# Designing a minibinder for a DUF1579 domain-containing protein

The target is a DUF1579 domain-containing protein from a Deltaproteobacteria bacterium.

Target sequence: MKTLTTLLTTLALATPALADNLPDPVARLNALVGTWKGTGTLAMGGATANIAGTWTCKRTSAKFGVLCTVKITGVPGLPVYEETDLFGYEPGSGTYHWASVTNTGDTHDHVAKVGPADATKIQYVYTGTVDTKPFKEVIDMEILTTKKPSDTMVVRGETFIGGASMSVMTVKLRK

Starting binder sequence: MKLTKKQRKLLAVLLFMAEMAIRYVRRQYGDDSDISSLTFTYDPEDKEVTLTVKNEDHELTFPAKVKLD

Predicted starting complex, target first:
Amino acid sequence: MKTLTTLLTTLALATPALADNLPDPVARLNALVGTWKGTGTLAMGGATANIAGTWTCKRTSAKFGVLCTVKITGVPGLPVYEETDLFGYEPGSGTYHWASVTNTGDTHDHVAKVGPADATKIQYVYTGTVDTKPFKEVIDMEILTTKKPSDTMVVRGETFIGGASMSVMTVKLRK
Amino acid sequence: MKLTKKQRKLLAVLLFMAEMAIRYVRRQYGDDSDISSLTFTYDPEDKEVTLTVKNEDHELTFPAKVKLD
């Protein structure tokens, strides 16, 4: 009797489970998945330093999110820059969220509008306050899934305090 | 006072490095660590800036290669 009841319960659940309910914006986060390595520059008032980094990204939360671990060397004033990132989609607002926690003690939630399905560029923005001045971080991300050998990611982050540009980090990575 | 373009870039690097290095020192030794000195030097032959941060019992040095041109 337990076997027959278990079979009927499984059949009833299987019918609702045949619906494929992953939203397209969530599926598009697959472009982030993998281990990315690359180099770039950090500009500080026109002076530049060479940087190198690794981004390791994988699906999380039943594939609804992407979790990345970031390490960057060459950042002036730090032995190593570290960041943990969580990417997700908020359907109520139609936005992506890129929540980051850094080894510099920053926690920032960067928000982007979900663009057209064929867009290769996404702009994430965080706004906040440093002391009494407005703080803004603008991150442009482009992922090119073109012909092999590998996908390319270009990330450009710019920080502003009181509307003045403080730094620009640009990294080009390959999978 | 007239700062050259190179001097203005060095000042920008100093400010960036100081922010990063002070945050690092405060995490290593506590938020109330008594920073007693900040020393910034530039070696134009090696294209290297160095920030040295001292507190009561510790001295940490943060070198960086930078391009000012």

Every structure here is computed, and every statement about binding comes from a prediction of the interface rather than a measurement.

## The helix and the C-terminal contacts

Each mutant is built on the template, the best design so far, and compared with it. The first changes the binder's Ala12 to His, Ala64 to Val and Val66 to His. Ala12 grazes the target's Met44 and Gly45, Ala64 rests on its Pro76, and Val66 brushes its Met44, Thr48 and Ala49. When binding is evaluated, these mutations hurt it badly in the prediction. No reliable pose emerges. All three side chains grow, so crowding is a plausible cause.

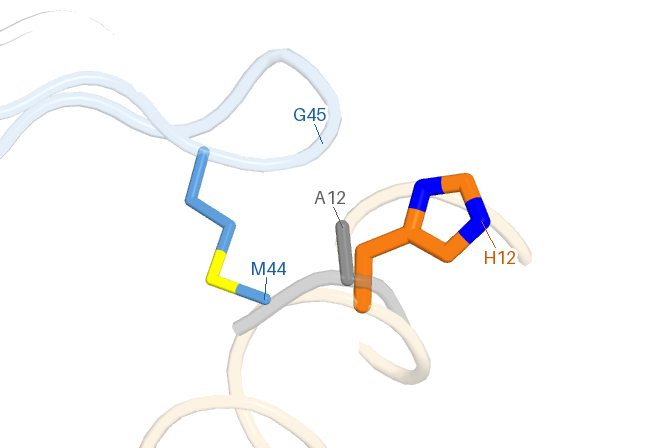
Ala12 to His beside the target's Met44 and Gly45, with the old side chain gray, the new one orange and target residues blue. In every panel, a dashed line is a polar contact in that particular model; only those that persist from model to model count as bonds in the text.

The next mutant takes Arg23 to Leu, Phe62 to Arg and Lys67 to Tyr. Arg23, on the helix, forms a salt bridge with the target's Asp106, lies against its Thr104 and hydrogen-bonds to that residue's backbone. Phe62 covers the target's Gly77 and Pro79, and Lys67 makes a backbone-to-backbone hydrogen bond with its Thr48. Carrying these mutations, the binder is expected to attach far less firmly. Its placement becomes uncertain. Leucine cannot form a salt bridge, and arginine brings charge to a nonpolar contact, so either could be responsible.

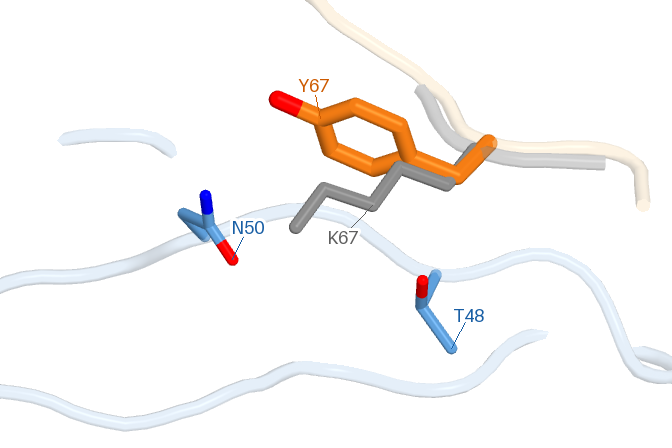
Lys67 to Tyr, with the target's Thr48 and Asn50.

Now consider Ile22 to Thr in the helix and Leu38 to Phe in the first strand. Neither original residue keeps contact with the target. On this prediction, the pair makes binding stronger, and both mutations enter the template. The new side chains also stay clear of the target, so contacts do not explain the gain. An effect on the binder's own fold is possible.

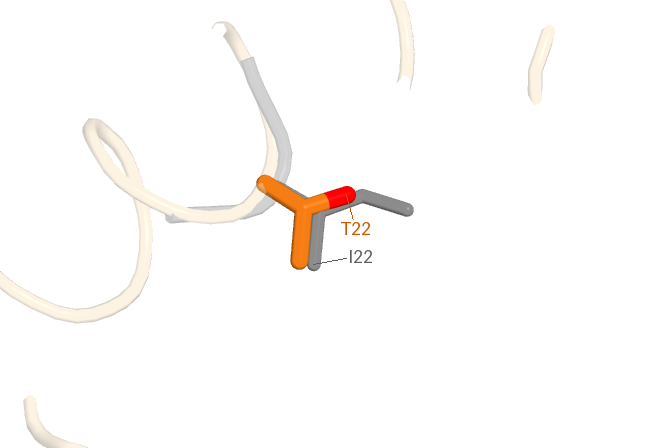
Ile22 to Thr, with no target residue close enough to draw.

Another mutant changes Phe16 to Trp, Met17 to Lys and Tyr24 to Trp, all on the helix. Phe16 nestles among the target's Leu42, Met44, Val75 and Pro76. Met17 touches the target's Pro76 and Gly77, and Tyr24 its Pro79. Probably, these mutations leave the binder holding the target much less tightly. The model cannot settle on a pose. This nonpolar surface may tolerate neither larger rings nor a charged lysine, though the effects cannot be separated.

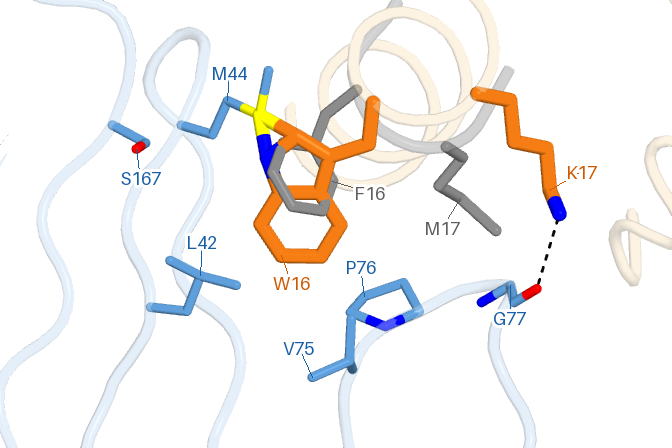
Phe16 to Trp and Met17 to Lys, with the target's Leu42, Met44, Val75, Pro76, Gly77 and Ser167.

## Contacts with the target's loops and strands

Next come Tyr24 to His, Arg27 to Ala and Thr41 to Glu. Tyr24 leans on the target's Pro79, Arg27 hydrogen-bonds to the backbone of its Asn103, and Thr41, in the first strand, has no lasting contact. Evaluated for binding, the set is predicted neither to help nor to hurt, and the template stays. His24 still meets Pro79, while Ala27 and Glu41 touch nothing on the target. A backbone hydrogen bond appears between the binder's Ala21 and the target's Gly77. The Arg27 bond may be dispensable, or its loss may be offset.

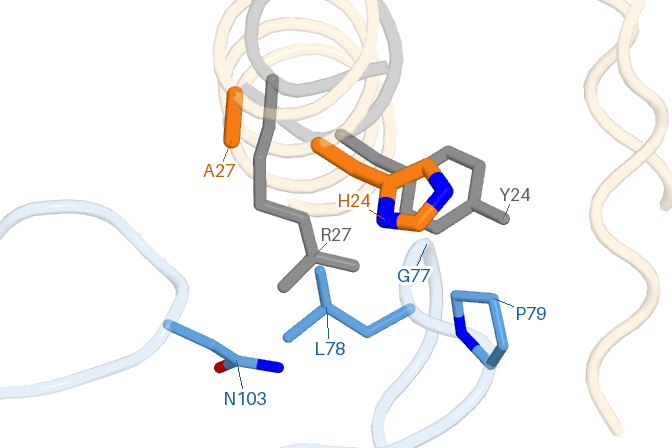
Tyr24 to His and Arg27 to Ala, with the target's Gly77, Leu78, Pro79 and Asn103.

The following mutant combines Leu14 to Met in the helix with Ser33 to Val and Lys67 to Asn in loops. Of these, only Lys67 engages the target, through its backbone bond to Thr48. With these mutations, the binder is predicted to attach more firmly, and this becomes the template. Asn67 keeps the bond, which uses only main-chain atoms, while Met14 and Val33 make no steady contact. Nothing at the interface clearly accounts for the improvement.

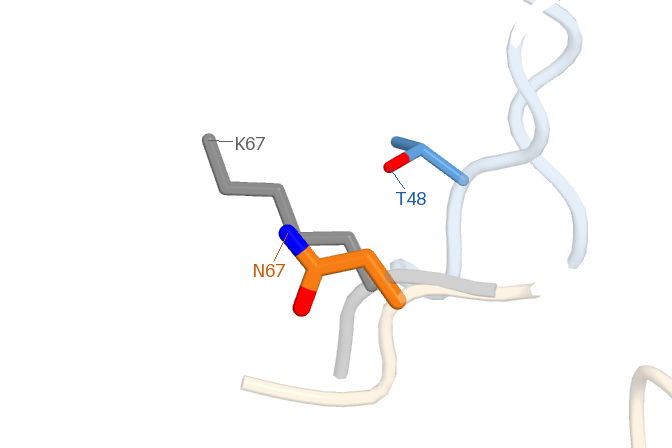
Lys67 to Asn, with the target's Thr48.

Take Val13 to Gln together with Phe16 to Tyr. Val13 sits against the target's Met44, and Phe16 against its Leu42, Met44, Val75 and Pro76. On this prediction, binding would be far weaker. No dependable pose is found. Both mutations put polar groups against a greasy patch, where they would likely shed water without finding hydrogen-bond partners. The tyrosine hydroxyl also adds bulk, as tryptophan does at this position.

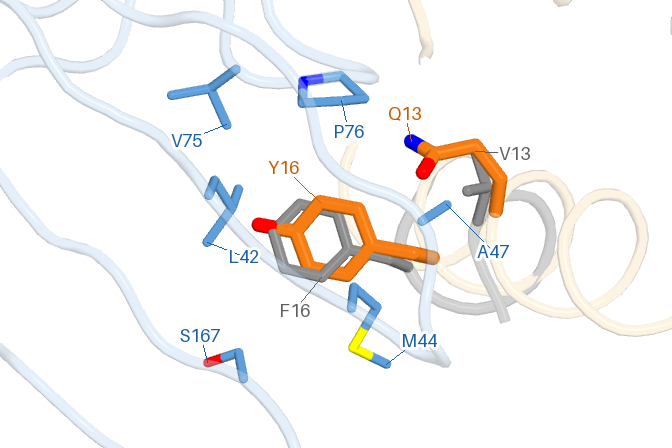
Phe16 to Tyr and Val13 to Gln, with the target's Leu42, Met44, Ala47, Val75, Pro76 and Ser167.

Another mutant has Lys9 to Ser, Arg23 to Gln and Ala64 to Trp. Lys9 lies along the target's Gly46 and Ala47, Arg23 touches its Thr104 and pairs with its Asp106, and Ala64 meets its Pro76. This combination probably leaves the binder gripping much less tightly, by the computed result. The complex has no trustworthy arrangement. Serine has little reach, glutamine lacks arginine's charge, and tryptophan needs far more room than alanine. Any of these could matter.

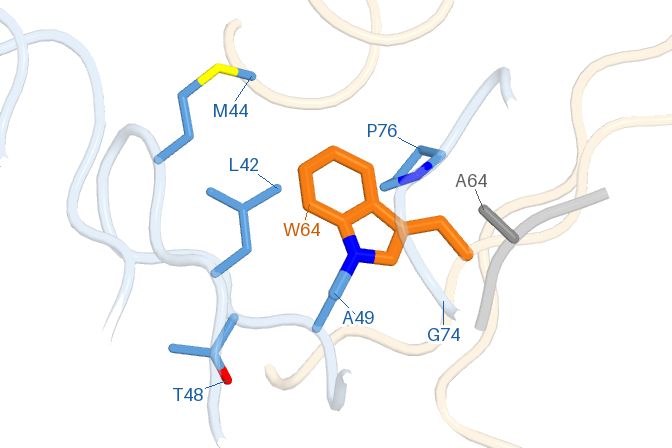
Ala64 to Trp, with the target's Leu42, Met44, Thr48, Ala49, Gly74 and Pro76.

## The rim of the interface and the surface beyond

Tyr24 to His returns, now with Asp31 to Phe and Asn55 to Thr. Tyr24 contacts the target's Pro79, while the two loop residues have no steady target partner. When binding is evaluated, this trio helps it in the model, and all three are carried forward. His24 keeps the proline contact, and Phe31 and Thr55 add none. Since His24 also appears in an earlier neutral mutant, the loop mutations may contribute indirectly, but no mutant isolates them.

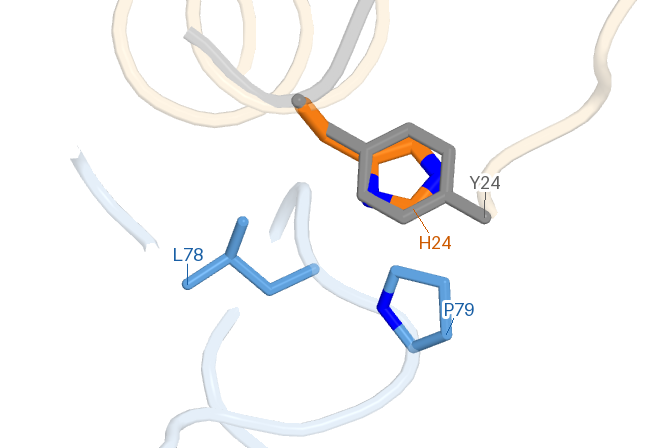
Tyr24 to His, with the target's Leu78 and Pro79.

Next are Arg26 to Lys and Arg27 to Ala in the helix, with Leu60 to Asp in the third strand. Only Arg27 reaches the target, touching Asn103 and hydrogen-bonding to its backbone. Carrying these mutations, the binder is expected to attach about as firmly as before, so the template stands. None of the new residues holds a target contact. Losing Arg27 again costs nothing evident, which suggests that its bond is peripheral.

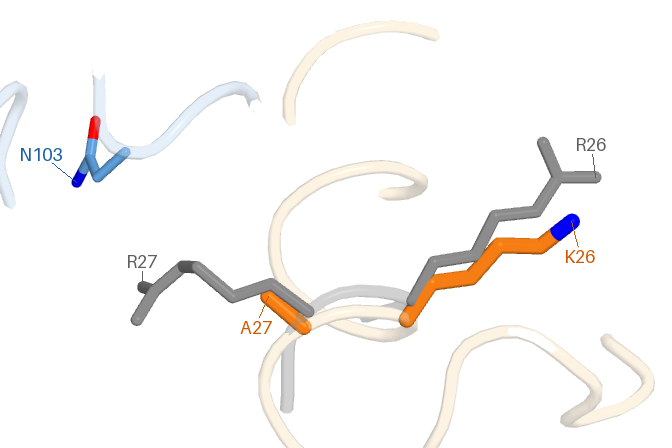
Arg27 to Ala and Arg26 to Lys, with the target's Asn103.

One mutant introduces three glutamates: Lys2 to Glu and Asp46 to Glu in loops, and Thr41 to Glu in the first strand. None of these positions has a steady target contact. On this prediction, binding would be essentially no different, and the mutations are not kept. The glutamates find no target partner, which may be why the extra negative charge is tolerated.

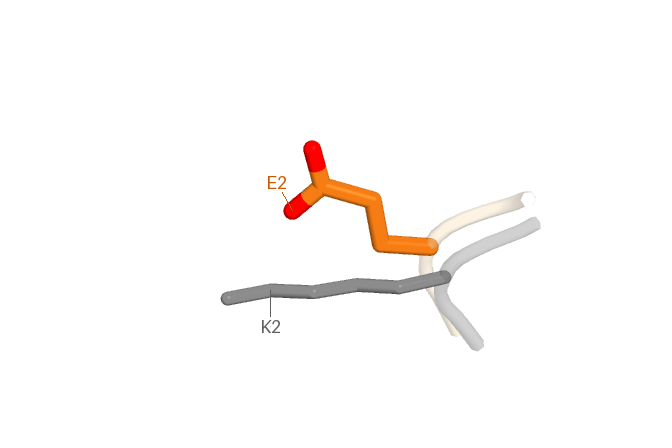
Lys2 to Glu, with no target residue within drawing distance.

Now take Gln7 to Glu and Glu19 to Asp in the helix, with Lys54 to Asn in the second strand. All three lack regular contact with the target. They probably leave the binder holding about as tightly, the model indicates, and the template is unchanged. The replacements stay out of the interface too, so these polar swaps presumably affect mostly surface exposed to water.

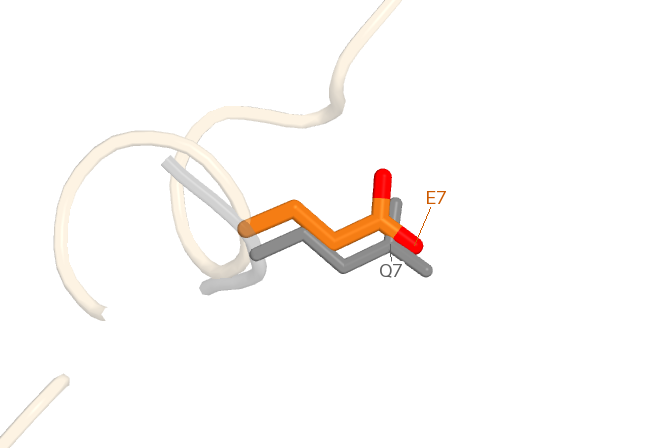
Gln7 to Glu, with no target residue near enough to show.

The next mutant reverts His24 to Tyr and adds Lys54 to Arg and, in a loop, Glu56 to Pro. His24 rests on the target's Pro79, and the other two have no stable contact. In the computed evaluation, these mutations neither help nor hurt binding, and they are set aside. Tyr24 takes over the proline contact, Arg54 and Pro56 make none, and the binder's Arg27 stops packing against the target's Asn103. Either ring seems adequate beside Pro79.

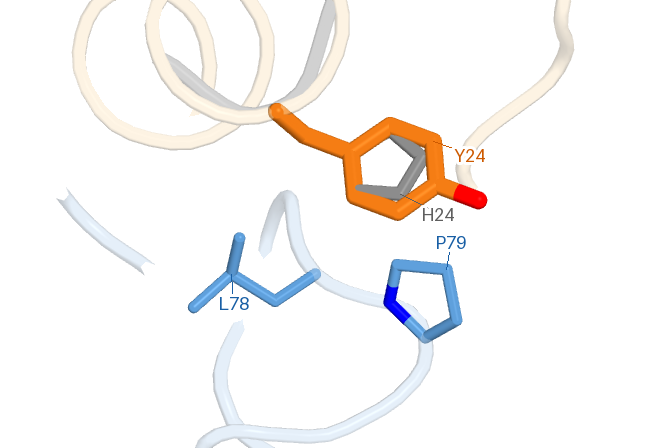
His24 to Tyr, with the target's Leu78 and Pro79.

## Around the target's Met44 strand, and the binder's sheet

Consider Lys9 to Ile with Ala64 to Phe. Lys9 runs along the target's Gly46 and Ala47, and Ala64 abuts its Pro76. Carrying this pair, the binder is predicted to attach far less firmly. Ile9 keeps the same partners, and Phe64 touches the target's Met44 and Ala49 as well as Pro76. However, the binder's Asn67 loses its backbone bond to the target's Thr48. The large ring may wedge the chains apart, although Ile9 could share the blame. More contacts need not mean a better fit.

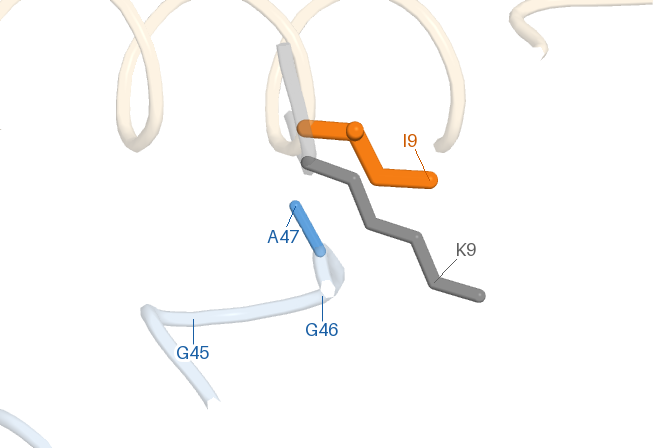
Lys9 to Ile, with the target's Gly45, Gly46 and Ala47.

Glu48 to Ile, in the binder's second strand, is paired with Glu56 to Pro. Neither glutamate has a sustained target contact. On this prediction, binding would be much the same, and the template is retained. Ile48 and Pro56 also remain off the interface, so neither charge appears to be needed.

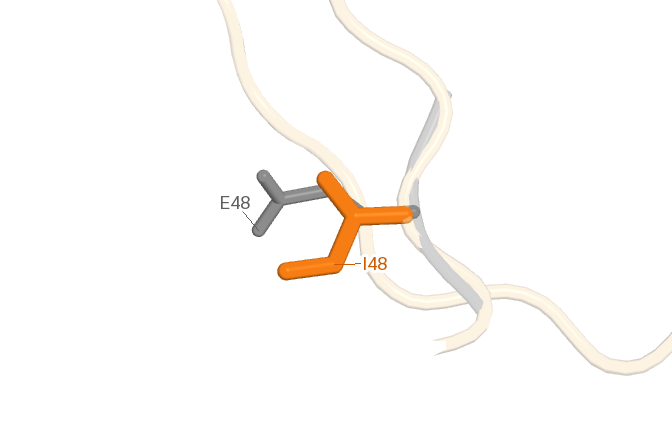
Glu48 to Ile, with no target residue close enough to include.

Another pair is Ser36 to Leu in the first strand and Asp46 to Glu in a loop. Neither original residue touches the target consistently. Probably, this pair leaves the binder less tightly bound in the model, and it is dropped. The new residues make no contacts that explain the loss. Glu46 also occurs in a neutral mutant, so Leu36 is the likelier cause, perhaps through an effect on the fold.

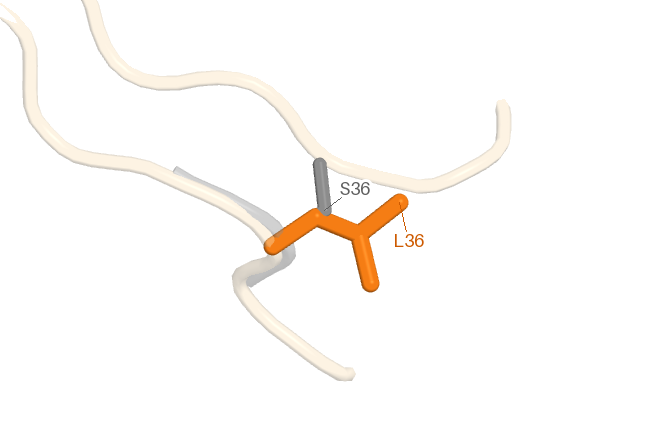
Ser36 to Leu, with no target residue in drawing range.

## The interface as a whole

The best design carries Leu14 to Met, Ile22 to Thr, Tyr24 to His, Asp31 to Phe, Ser33 to Val, Leu38 to Phe, Asn55 to Thr and Lys67 to Asn. It is predicted to bind far better than the starting design, and its interface is modelled with confidence.

Final binder sequence: MKLTKKQRKLLAVMLFMAEMATRHVRRQYGFDVDISSFTFTYDPEDKEVTLTVKTEDHELTFPAKVNLD

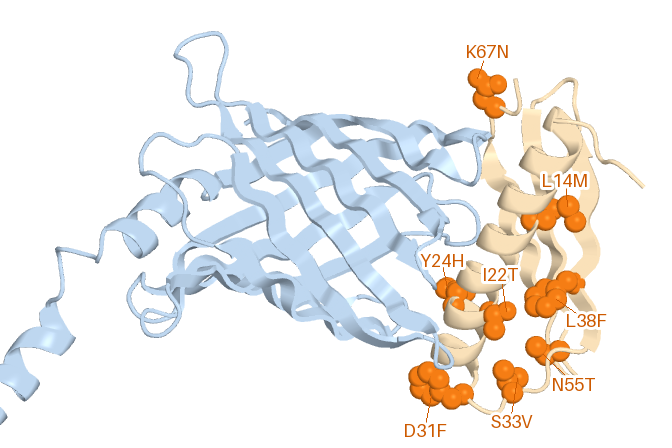
The final complex, with the target pale blue, the binder pale orange and side chains that differ from the start as orange spheres.

The predictions favor a nonpolar helix face. The binder's Phe16 sits among the target's Leu42, Met44, Val75 and Pro76, with Val13 on Met44, and Met17 and Met20 along the loop from Pro76 to Leu78. From the binder's third strand, Phe62 and a small Ala64 meet that same loop. At position 24, either histidine or tyrosine suits the target's Pro79.

Among the polar contacts, the predictions favor a positive Arg23 facing the target's Thr104 and Asp106, and an intact backbone bond from binder position 67 to the target's Thr48. The binder's Ala21 adds a backbone bond to the target's Gly77, while Arg27 appears optional. Lys9 is best kept beside the target's Gly46 and Ala47, though it is only ever mutated together with Ala64.

They disfavor polar or charged groups on the nonpolar face, larger side chains at positions 16 and 64, and loss of the charge at 23, with the caution that each is tested only alongside other mutations. The predicted gains come from mutants that preserve the core contacts and mostly alter residues that do not touch the target.